Student: A loop glutamine on interleukin-18 from Oryzias lies against both a tyrosine and a leucine of a 66-residue minibinder. I'd like to understand the site around it.

The target sequence is MSNCWIQSKEQKFLILHNTGTLDVQDLNAEQRQQSECRFNIQYYQNTTRDATKKRPVILYAFKNGQTVAVCCHDEHTICSQPMDLPKNIGETKHKALFYRTKVSTNLYMFESSMYTSRFLAFEPLDNNPCIHKLVLRNKREDEVDEPCQVIVSQM

The starting binder is NKQKKALKLFLARYMALQKLGLDSIELNEIEEEFEREMRREHGFSEQEAENIMDDVWRQALAAAAQ

This is the structural model for those sequences.
Amino acid sequence: MSNCWIQSKEQKFLILHNTGTLDVQDLNAEQRQQSECRFNIQYYQNTTRDATKKRPVILYAFKNGQTVAVCCHDEHTICSQPMDLPKNIGETKHKALFYRTKVSTNLYMFESSMYTSRFLAFEPLDNNPCIHKLVLRNKREDEVDEPCQVIVSQM
Amino acid sequence: NKQKKALKLFLARYMALQKLGLDSIELNEIEEEFEREMRREHGFSEQEAENIMDDVWRQALAAAAQ
Repeated sequence: MSNCWIQSKEQKFLILHNTGTLDVQDLNAEQRQQSECRFNIQYYQNTTRDATKKRPVILYAFKNGQTVAVCCHDEHTICSQPMDLPKNIGETKHKALFYRTKVSTNLYMFESSMYTSRFLAFEPLDNNPCIHKLVLRNKREDEVDEPCQVIVSQM
Repeated sequence: NKQKKALKLFLARYMALQKLGLDSIELNEIEEEFEREMRREHGFSEQEAENIMDDVWRQALAAAAQ
């Protein structure tokens, strides 16, 4: 999927800043058209056991003509990483690889391939709940956890 | 019905293209082209086109696993 917005259930937008920092903010109509909130999803075909419901993906943006992927820094923390997109996925686990599950129209969850049962999620900052961050959050399979629900829509 | 007819059409085309040994980047571009065709030529909404393409992908994957 090319040129999409990635949003929380509260309608805040994921942003990749020129510094490489990711954060989540309310955007007005002009800001929504900027390249900083323009993401892409690369889908992969070549893994696996549960493939009929979980689609392997890399989430990325362009910055200075370079592909920058959304990656797990560790089991809690998300970062951006410049990297080339592989033509095919040979491994089932990678810091940039997520498994996408559809919840409903335009609504998804993204499970880390590296940290099982950890999902991309939006959480308010401790000292400023109007600003959110993108993190990894533990979620049991039978749990409903709205912060782990991600809106993806074409620009 | 209209969605089932589209699924049959695009599934057959997708499976024929997979036989060419395309990589995931090339296949992803084709999926985007199919979704645009679904919207422009078959009158599907954006959500309907995405759902049909997900079904095409799932069925093509299941067929390839045999």

Tutor: That glutamine is the target's Gln45. Every structure and binding effect we discuss comes from a model's predictions, and none is measured. Each trial mutates the best binder so far, the incumbent, and is judged against it.

Student: The binder's Asp23, in the loop before helix 2, rests against the target's Lys87. What's the verdict on p.Asp23Pro?

Tutor: Very detrimental, by prediction. The model cannot place the binder with confidence. Proline may distort the approach to helix 2, but no reliable contacts are available to check that.

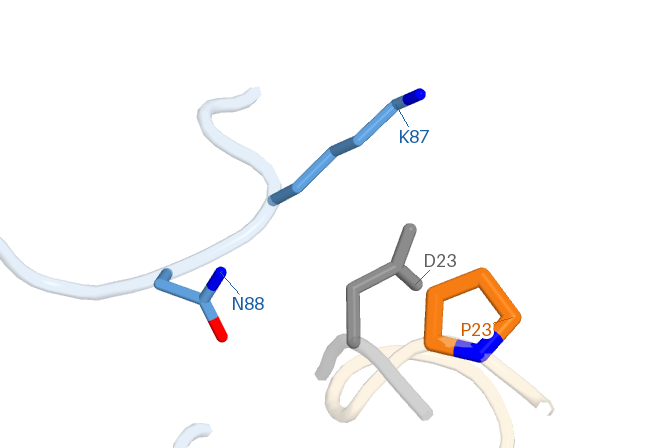
The binder's p.Asp23Pro near target Lys87 and Asn88, with the old side chain gray, the new one orange and target residues blue. Here and below, any dashes link polar atoms that lie close in one sampled model; a bond that most other predictions lack is treated as absent in the text.

Student: Arg58, in binder helix 3, leans on the target's Thr52. What does p.Arg58Phe do to affinity?

Tutor: It raises predicted affinity, and this becomes the incumbent. The ring lies against target Lys53, Lys54 and Arg55, while binder Asp54 trades a salt bridge with Lys102 for one with Arg55. Removing a positive charge beside this basic stretch probably helps.

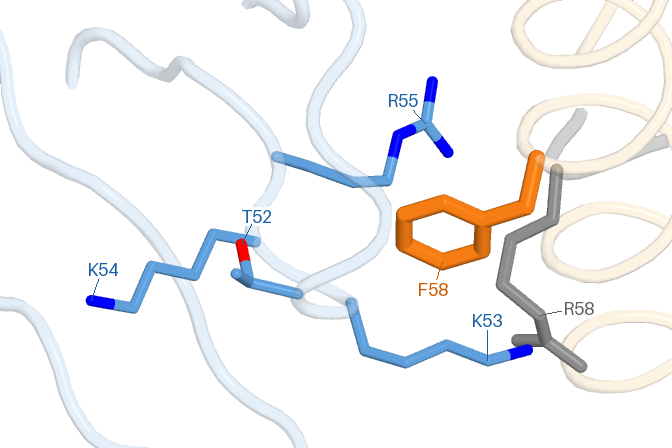
The p.Arg58Phe mutation with target Thr52, Lys53, Lys54 and Arg55.

Student: Ser24, in binder helix 2, touches the target's Tyr44 and hydrogen-bonds with Gln42, Gln45, Lys87 and Asn88, largely through backbone atoms. Should I worry about p.Ser24Asp?

Tutor: Yes, predicted binding worsens sharply. Aspartate keeps several backbone bonds and reaches target Ile89, but loses the Gln42 bond and serine's side-chain bond to Asn88. The spot may be too snug for a larger, charged group.

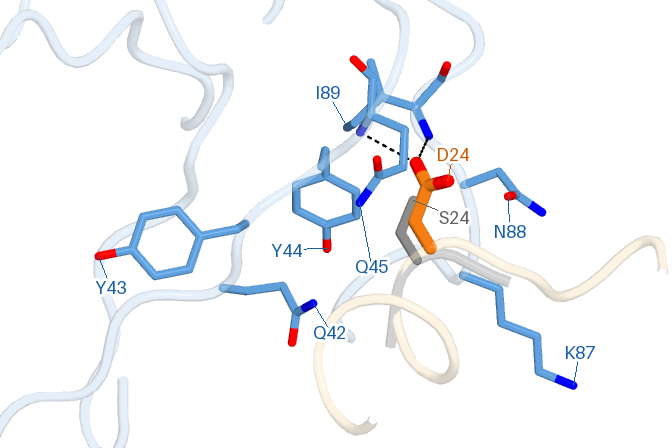
The p.Ser24Asp mutation with target Gln42 to Gln45 and Lys87 to Ile89.

Student: Back to Asp23, against the target's Lys87. Is p.Asp23Leu a stronger or weaker binder than the incumbent?

Tutor: Much weaker, the model predicts. Leucine meets target Gln45 instead, and the pose shifts, breaking binder Tyr14's hydrogen bond to Gln45. Aspartate may help set the start of helix 2 in a way leucine cannot.

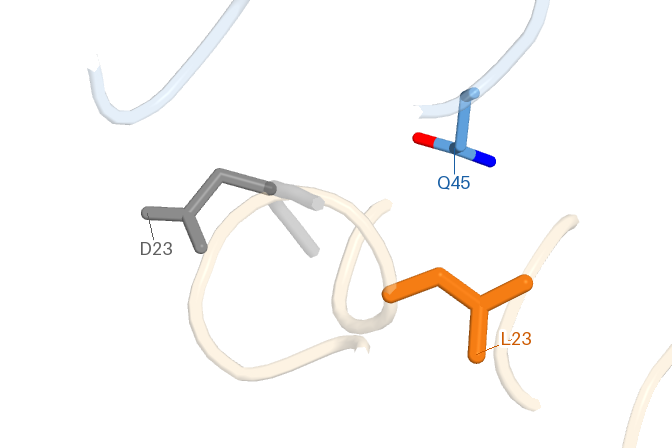
The p.Asp23Leu mutation near target Gln45, with the old binder overlaid on the new pose.

Student: Leu61, in binder helix 3, only grazes the target's Asn46 and Thr48. Is binding lower or higher after p.Leu61Gln?

Tutor: Higher, in the prediction, so it joins Phe58 in the incumbent. The new amide hydrogen-bonds to target Gln45. This polar loop seems to prefer a bonding partner to a loosely placed hydrocarbon.

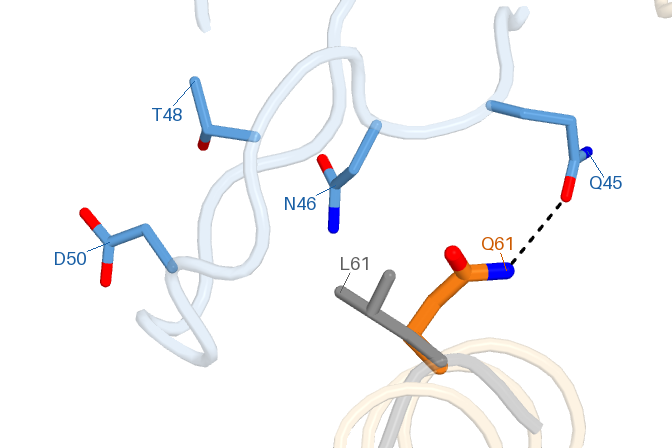
The p.Leu61Gln mutation with target Gln45, Asn46, Thr48 and Asp50.

Student: Trp57, in the same helix, sits against the target's Arg55 and Pro56. Your verdict on p.Trp57Tyr?

Tutor: Detrimental, as modelled. Tyrosine keeps Arg55 and hydrogen-bonds to the backbone of target Tyr44 and Asn46, but leaves Pro56. The new bonds apparently cannot replace tryptophan's broad surface.

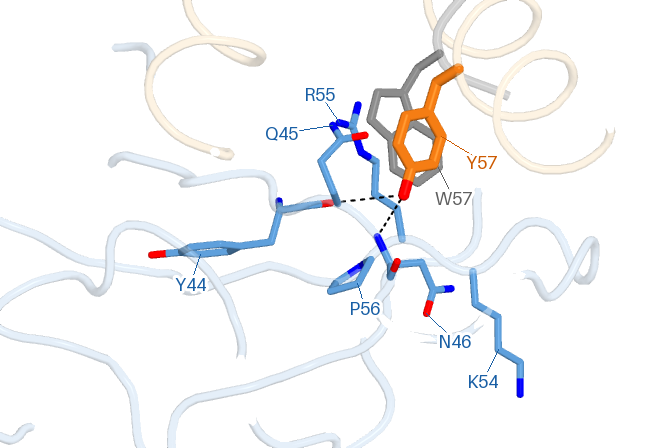
The p.Trp57Tyr mutation with target Tyr44 to Asn46 and Lys54 to Pro56.

Student: Ser24 sits among the target's Tyr44, Gln45, Lys87 and Asn88. How does p.Ser24Tyr affect affinity?

Tutor: Predicted affinity falls steeply, and no dependable bound arrangement emerges. The ring is probably too bulky where the backbones approach so closely.

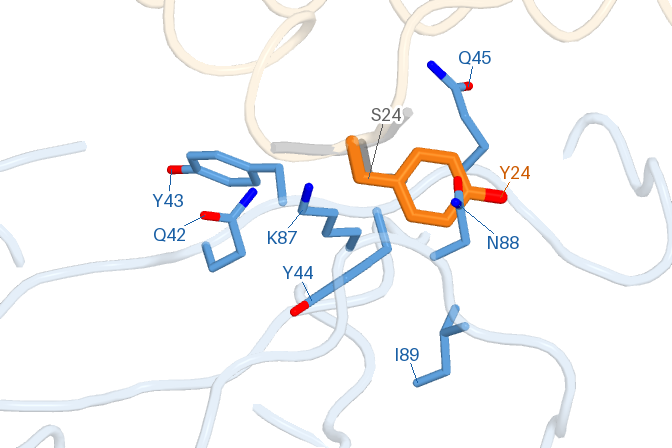
The p.Ser24Tyr mutation with target Gln42 to Gln45 and Lys87 to Ile89.

Student: Could p.Ser24Glu wreck binding, given that serine's bond to the target's Asn88?

Tutor: Yes, a large loss is predicted. Like aspartate, glutamate reaches target Ile89 but gives up the Gln42 bond and the side-chain bond to Asn88. All the replacements are bigger than serine, so crowding is a plausible shared cause.

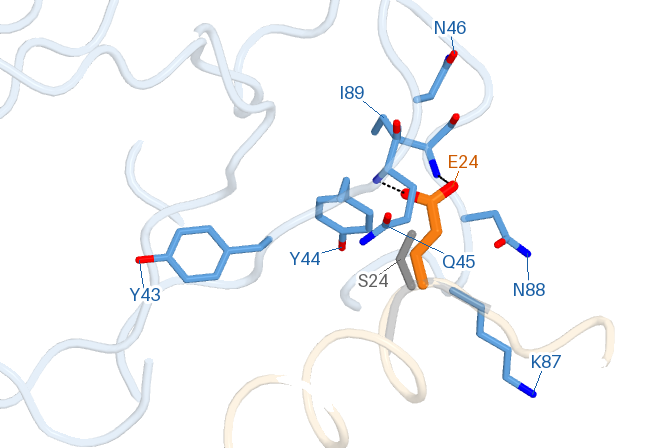
The p.Ser24Glu mutation with target Tyr43 to Asn46 and Lys87 to Ile89.

Student: Glu32, in binder helix 2, hydrogen-bonds to the side chain and backbone of the target's Ser2. Is p.Glu32Arg stronger or weaker?

Tutor: Weaker, by prediction. Arginine lies against target Tyr43 and abandons Ser2. The target's amino-terminal end likely suits a hydrogen-bond acceptor better.

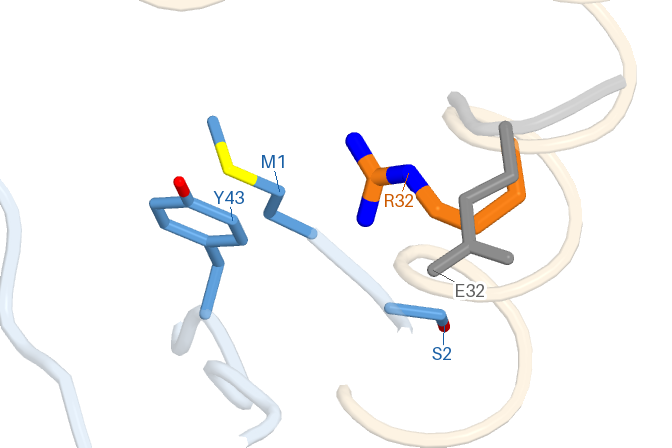
The p.Glu32Arg mutation with target Met1, Ser2 and Tyr43.

Student: Glu46, in binder helix 3, touches the target's Gln154. Does p.Glu46Ala leave binding lower or higher?

Tutor: Neither, as predicted binding is essentially the same, and the incumbent stays. Alanine has no lasting target contact, which suggests that touching Gln154 adds little.

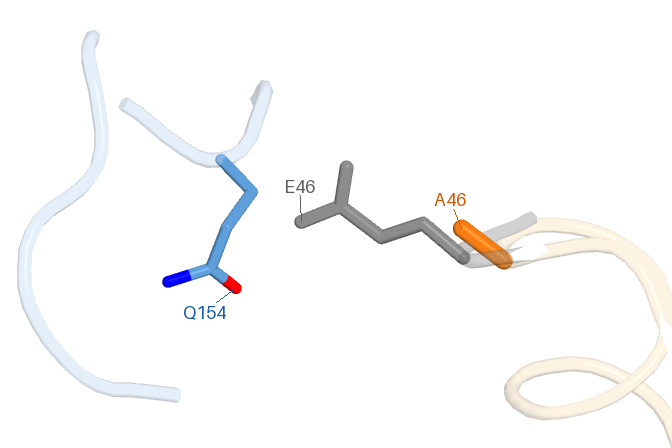
The p.Glu46Ala mutation with target Gln154.

Student: Tyr14, in binder helix 1, hydrogen-bonds to the target's Gln45. How do you judge p.Tyr14Leu?

Tutor: Strongly detrimental in the model. Leucine makes no consistent target contact, and binder Trp57 slips off Pro56. Tyrosine probably provides both a hydrogen bond and bulk that supports its neighbours.

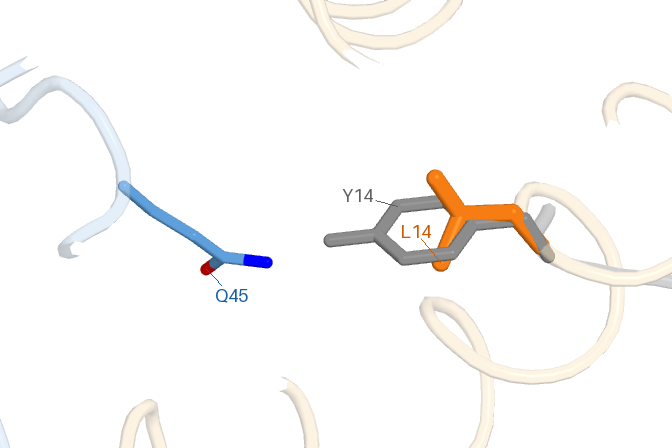
The p.Tyr14Leu mutation with target Gln45.

Student: Ala65, near the end of binder helix 3, bonds through its backbone to the target's Arg49. What does p.Ala65His do?

Tutor: Predicted affinity holds steady, so alanine remains. Histidine hydrogen-bonds to target Asn46's backbone and lies along Asn46 to Arg49. The contacts don't explain why this brings no gain.

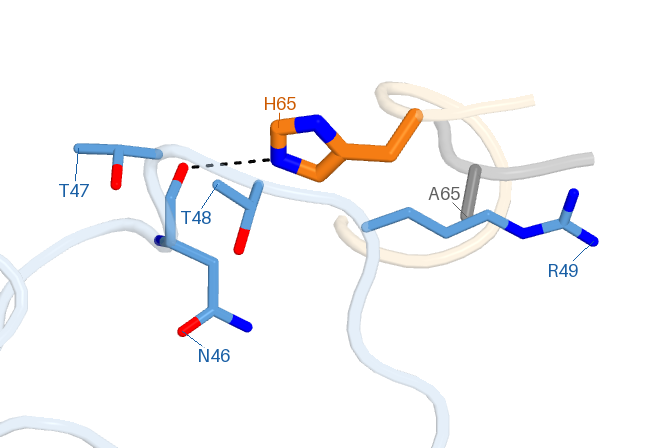
The p.Ala65His mutation with target Asn46, Thr47, Thr48 and Arg49.

Student: Leu27, in binder helix 2, presses against the target's Gln45. Is p.Leu27Asn cause for concern?

Tutor: Yes, binding is predicted to worsen. Asparagine scarcely reaches Gln45, and binder Gln18 loses its hydrogen bond to that residue. Leucine may hold the target's glutamine in position for polar partners.

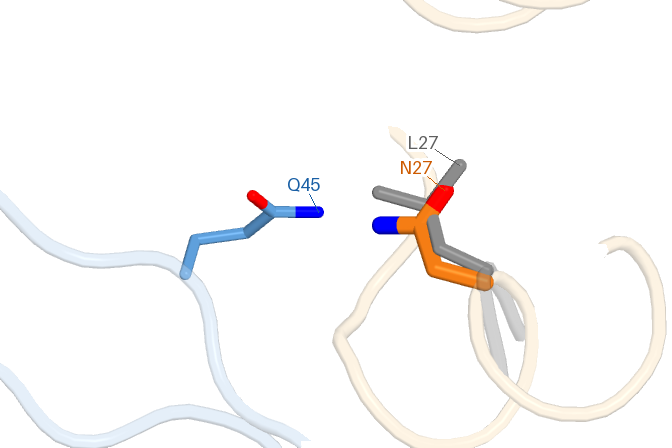
The p.Leu27Asn mutation with target Gln45.

Student: Again Ala65, with its backbone bond to the target's Arg49. Would you call p.Ala65Tyr stronger or weaker?

Tutor: Neither, as it is predicted to bind equivalently, and it isn't kept. Tyrosine bonds to target Asn46's backbone and touches Asn46 and Thr48. This helix end seems to tolerate rings without profiting from them.

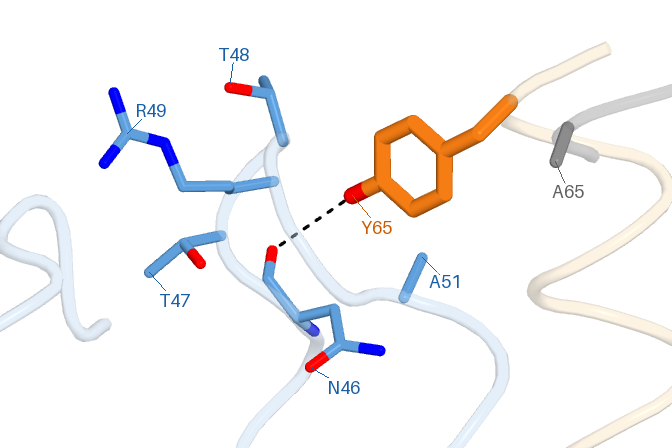
The p.Ala65Tyr mutation with target Asn46 to Arg49 and Ala51.

Student: And Glu32, bonded to the target's Ser2: is binding lower or higher with p.Glu32Val?

Tutor: Lower, the model says. Valine finds no stable target partner. Neither its side chain nor arginine's is a good hydrogen-bond acceptor, which could explain both results.

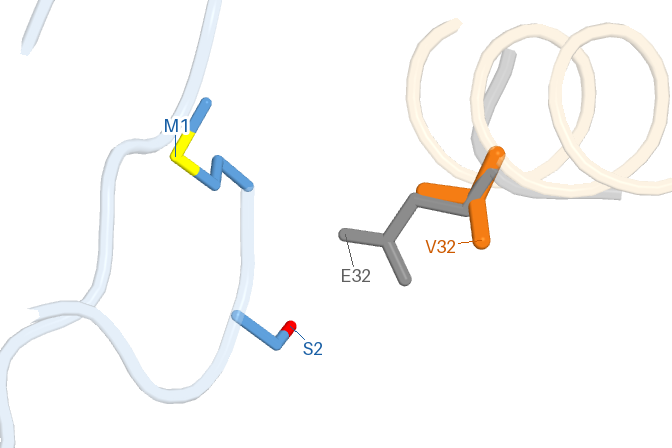
The p.Glu32Val mutation with target Met1 and Ser2.

Student: What's the verdict on p.Asp23Ser, where aspartate meets the target's Lys87?

Tutor: Detrimental by prediction, though less so than proline or leucine. Serine still touches Lys87, but binder Ser24 loses its Gln42 bond. A small polar residue may partly preserve the loop's shape, while lacking the negative charge that could suit the lysine.

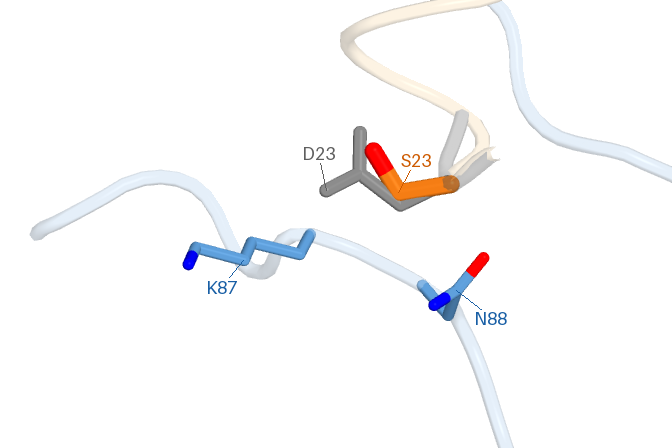
The p.Asp23Ser mutation with target Lys87 and Asn88.

Student: Gln18, in binder helix 1, hydrogen-bonds to the target's Gln45. What happens to affinity with p.Gln18Asn?

Tutor: Nothing meaningful is predicted, and glutamine stays. The shorter amide loses regular contact with the target, so that bond appears dispensable.

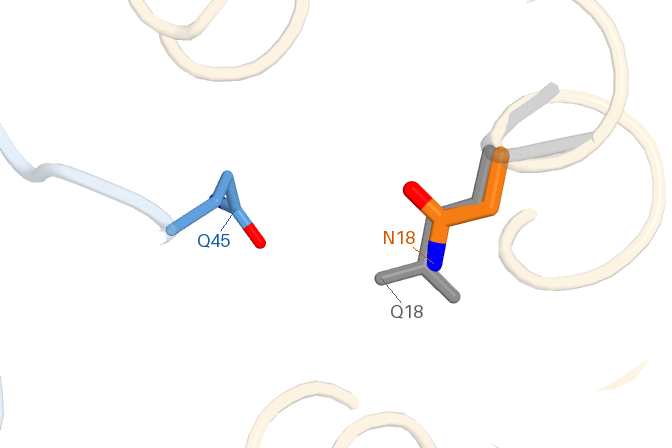
The p.Gln18Asn mutation with target Gln45.

Student: Gln47, in binder helix 3, rests on the target's Thr105. Should I worry about p.Gln47Asp?

Tutor: No, it is predicted to enhance binding and becomes the incumbent. Aspartate forms a salt bridge with target Lys102 and a hydrogen bond to Thr105, while binder Glu50 gains salt bridges with Arg100 and Lys102. Matching this basic patch seems to outweigh binder Glu32's lost bonds to Ser2.

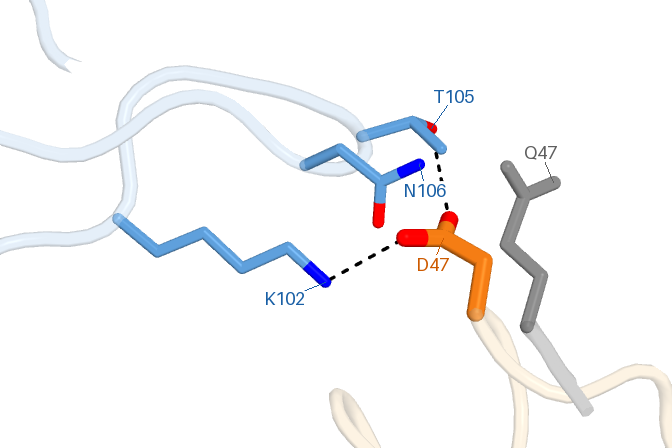
The p.Gln47Asp mutation with target Lys102, Thr105 and Asn106.

Student: With Asp47 now engaging the target's Lys102 and Thr105, is p.Asp47Asn stronger or weaker?

Tutor: Weaker, as computed. Asparagine hydrogen-bonds to both residues but cannot form the salt bridge. Since the shapes are so similar, charge is the likely difference.

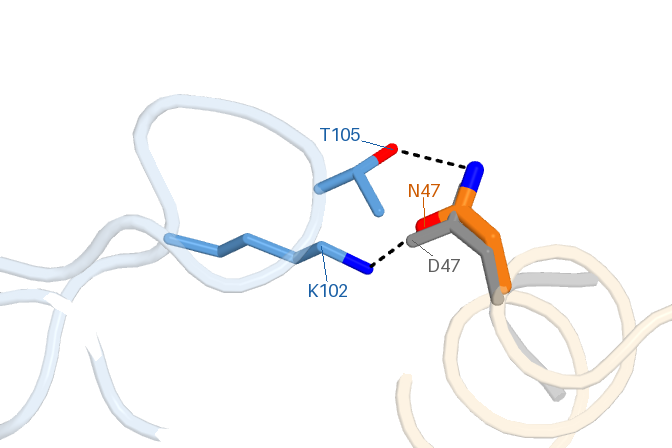
The p.Asp47Asn mutation with target Lys102 and Thr105.

Student: Which design comes out best overall?

Tutor: The one carrying p.Gln47Asp/p.Arg58Phe/p.Leu61Gln. It is predicted to bind far better than the start, with a confidently modelled interface.

Its sequence is NKQKKALKLFLARYMALQKLGLDSIELNEIEEEFEREMRREHGFSEDEAENIMDDVWFQAQAAAAQ

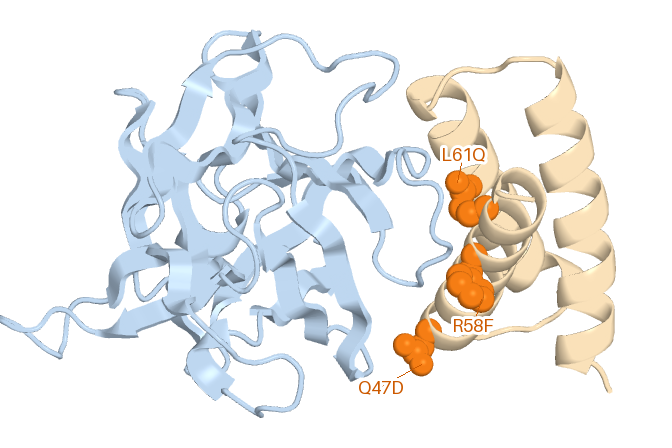
The final complex, with the target pale blue, the binder pale orange and side chains that differ from the start as orange spheres.

Student: So what does this target want from a binder?

Tutor: The predictions favor surrounding the target's Gln45 with a tyrosine at binder position 14, a leucine at 27 and a hydrogen-bonding glutamine at 61. Near target Lys87 and Asn88, they favor aspartate at 23 and a small serine at 24. Along the target's stretch from Thr52 to Pro56, they prefer broad aromatics, with tryptophan at 57 and phenylalanine at 58.

They also favor acids facing the target's positive groups: Asp47, supported by Glu50 and Asp54, at the Arg100 and Lys102 patch, and Glu32 by the amino terminus, where it ends up bonded to Met1's backbone. Binder positions 18, 46 and 65 tolerate the changes tried. The predictions argue against enlarging Ser24, replacing Asp23, shrinking Tyr14 or Trp57, making Leu27 polar, or removing the negative charge at 32 or 47.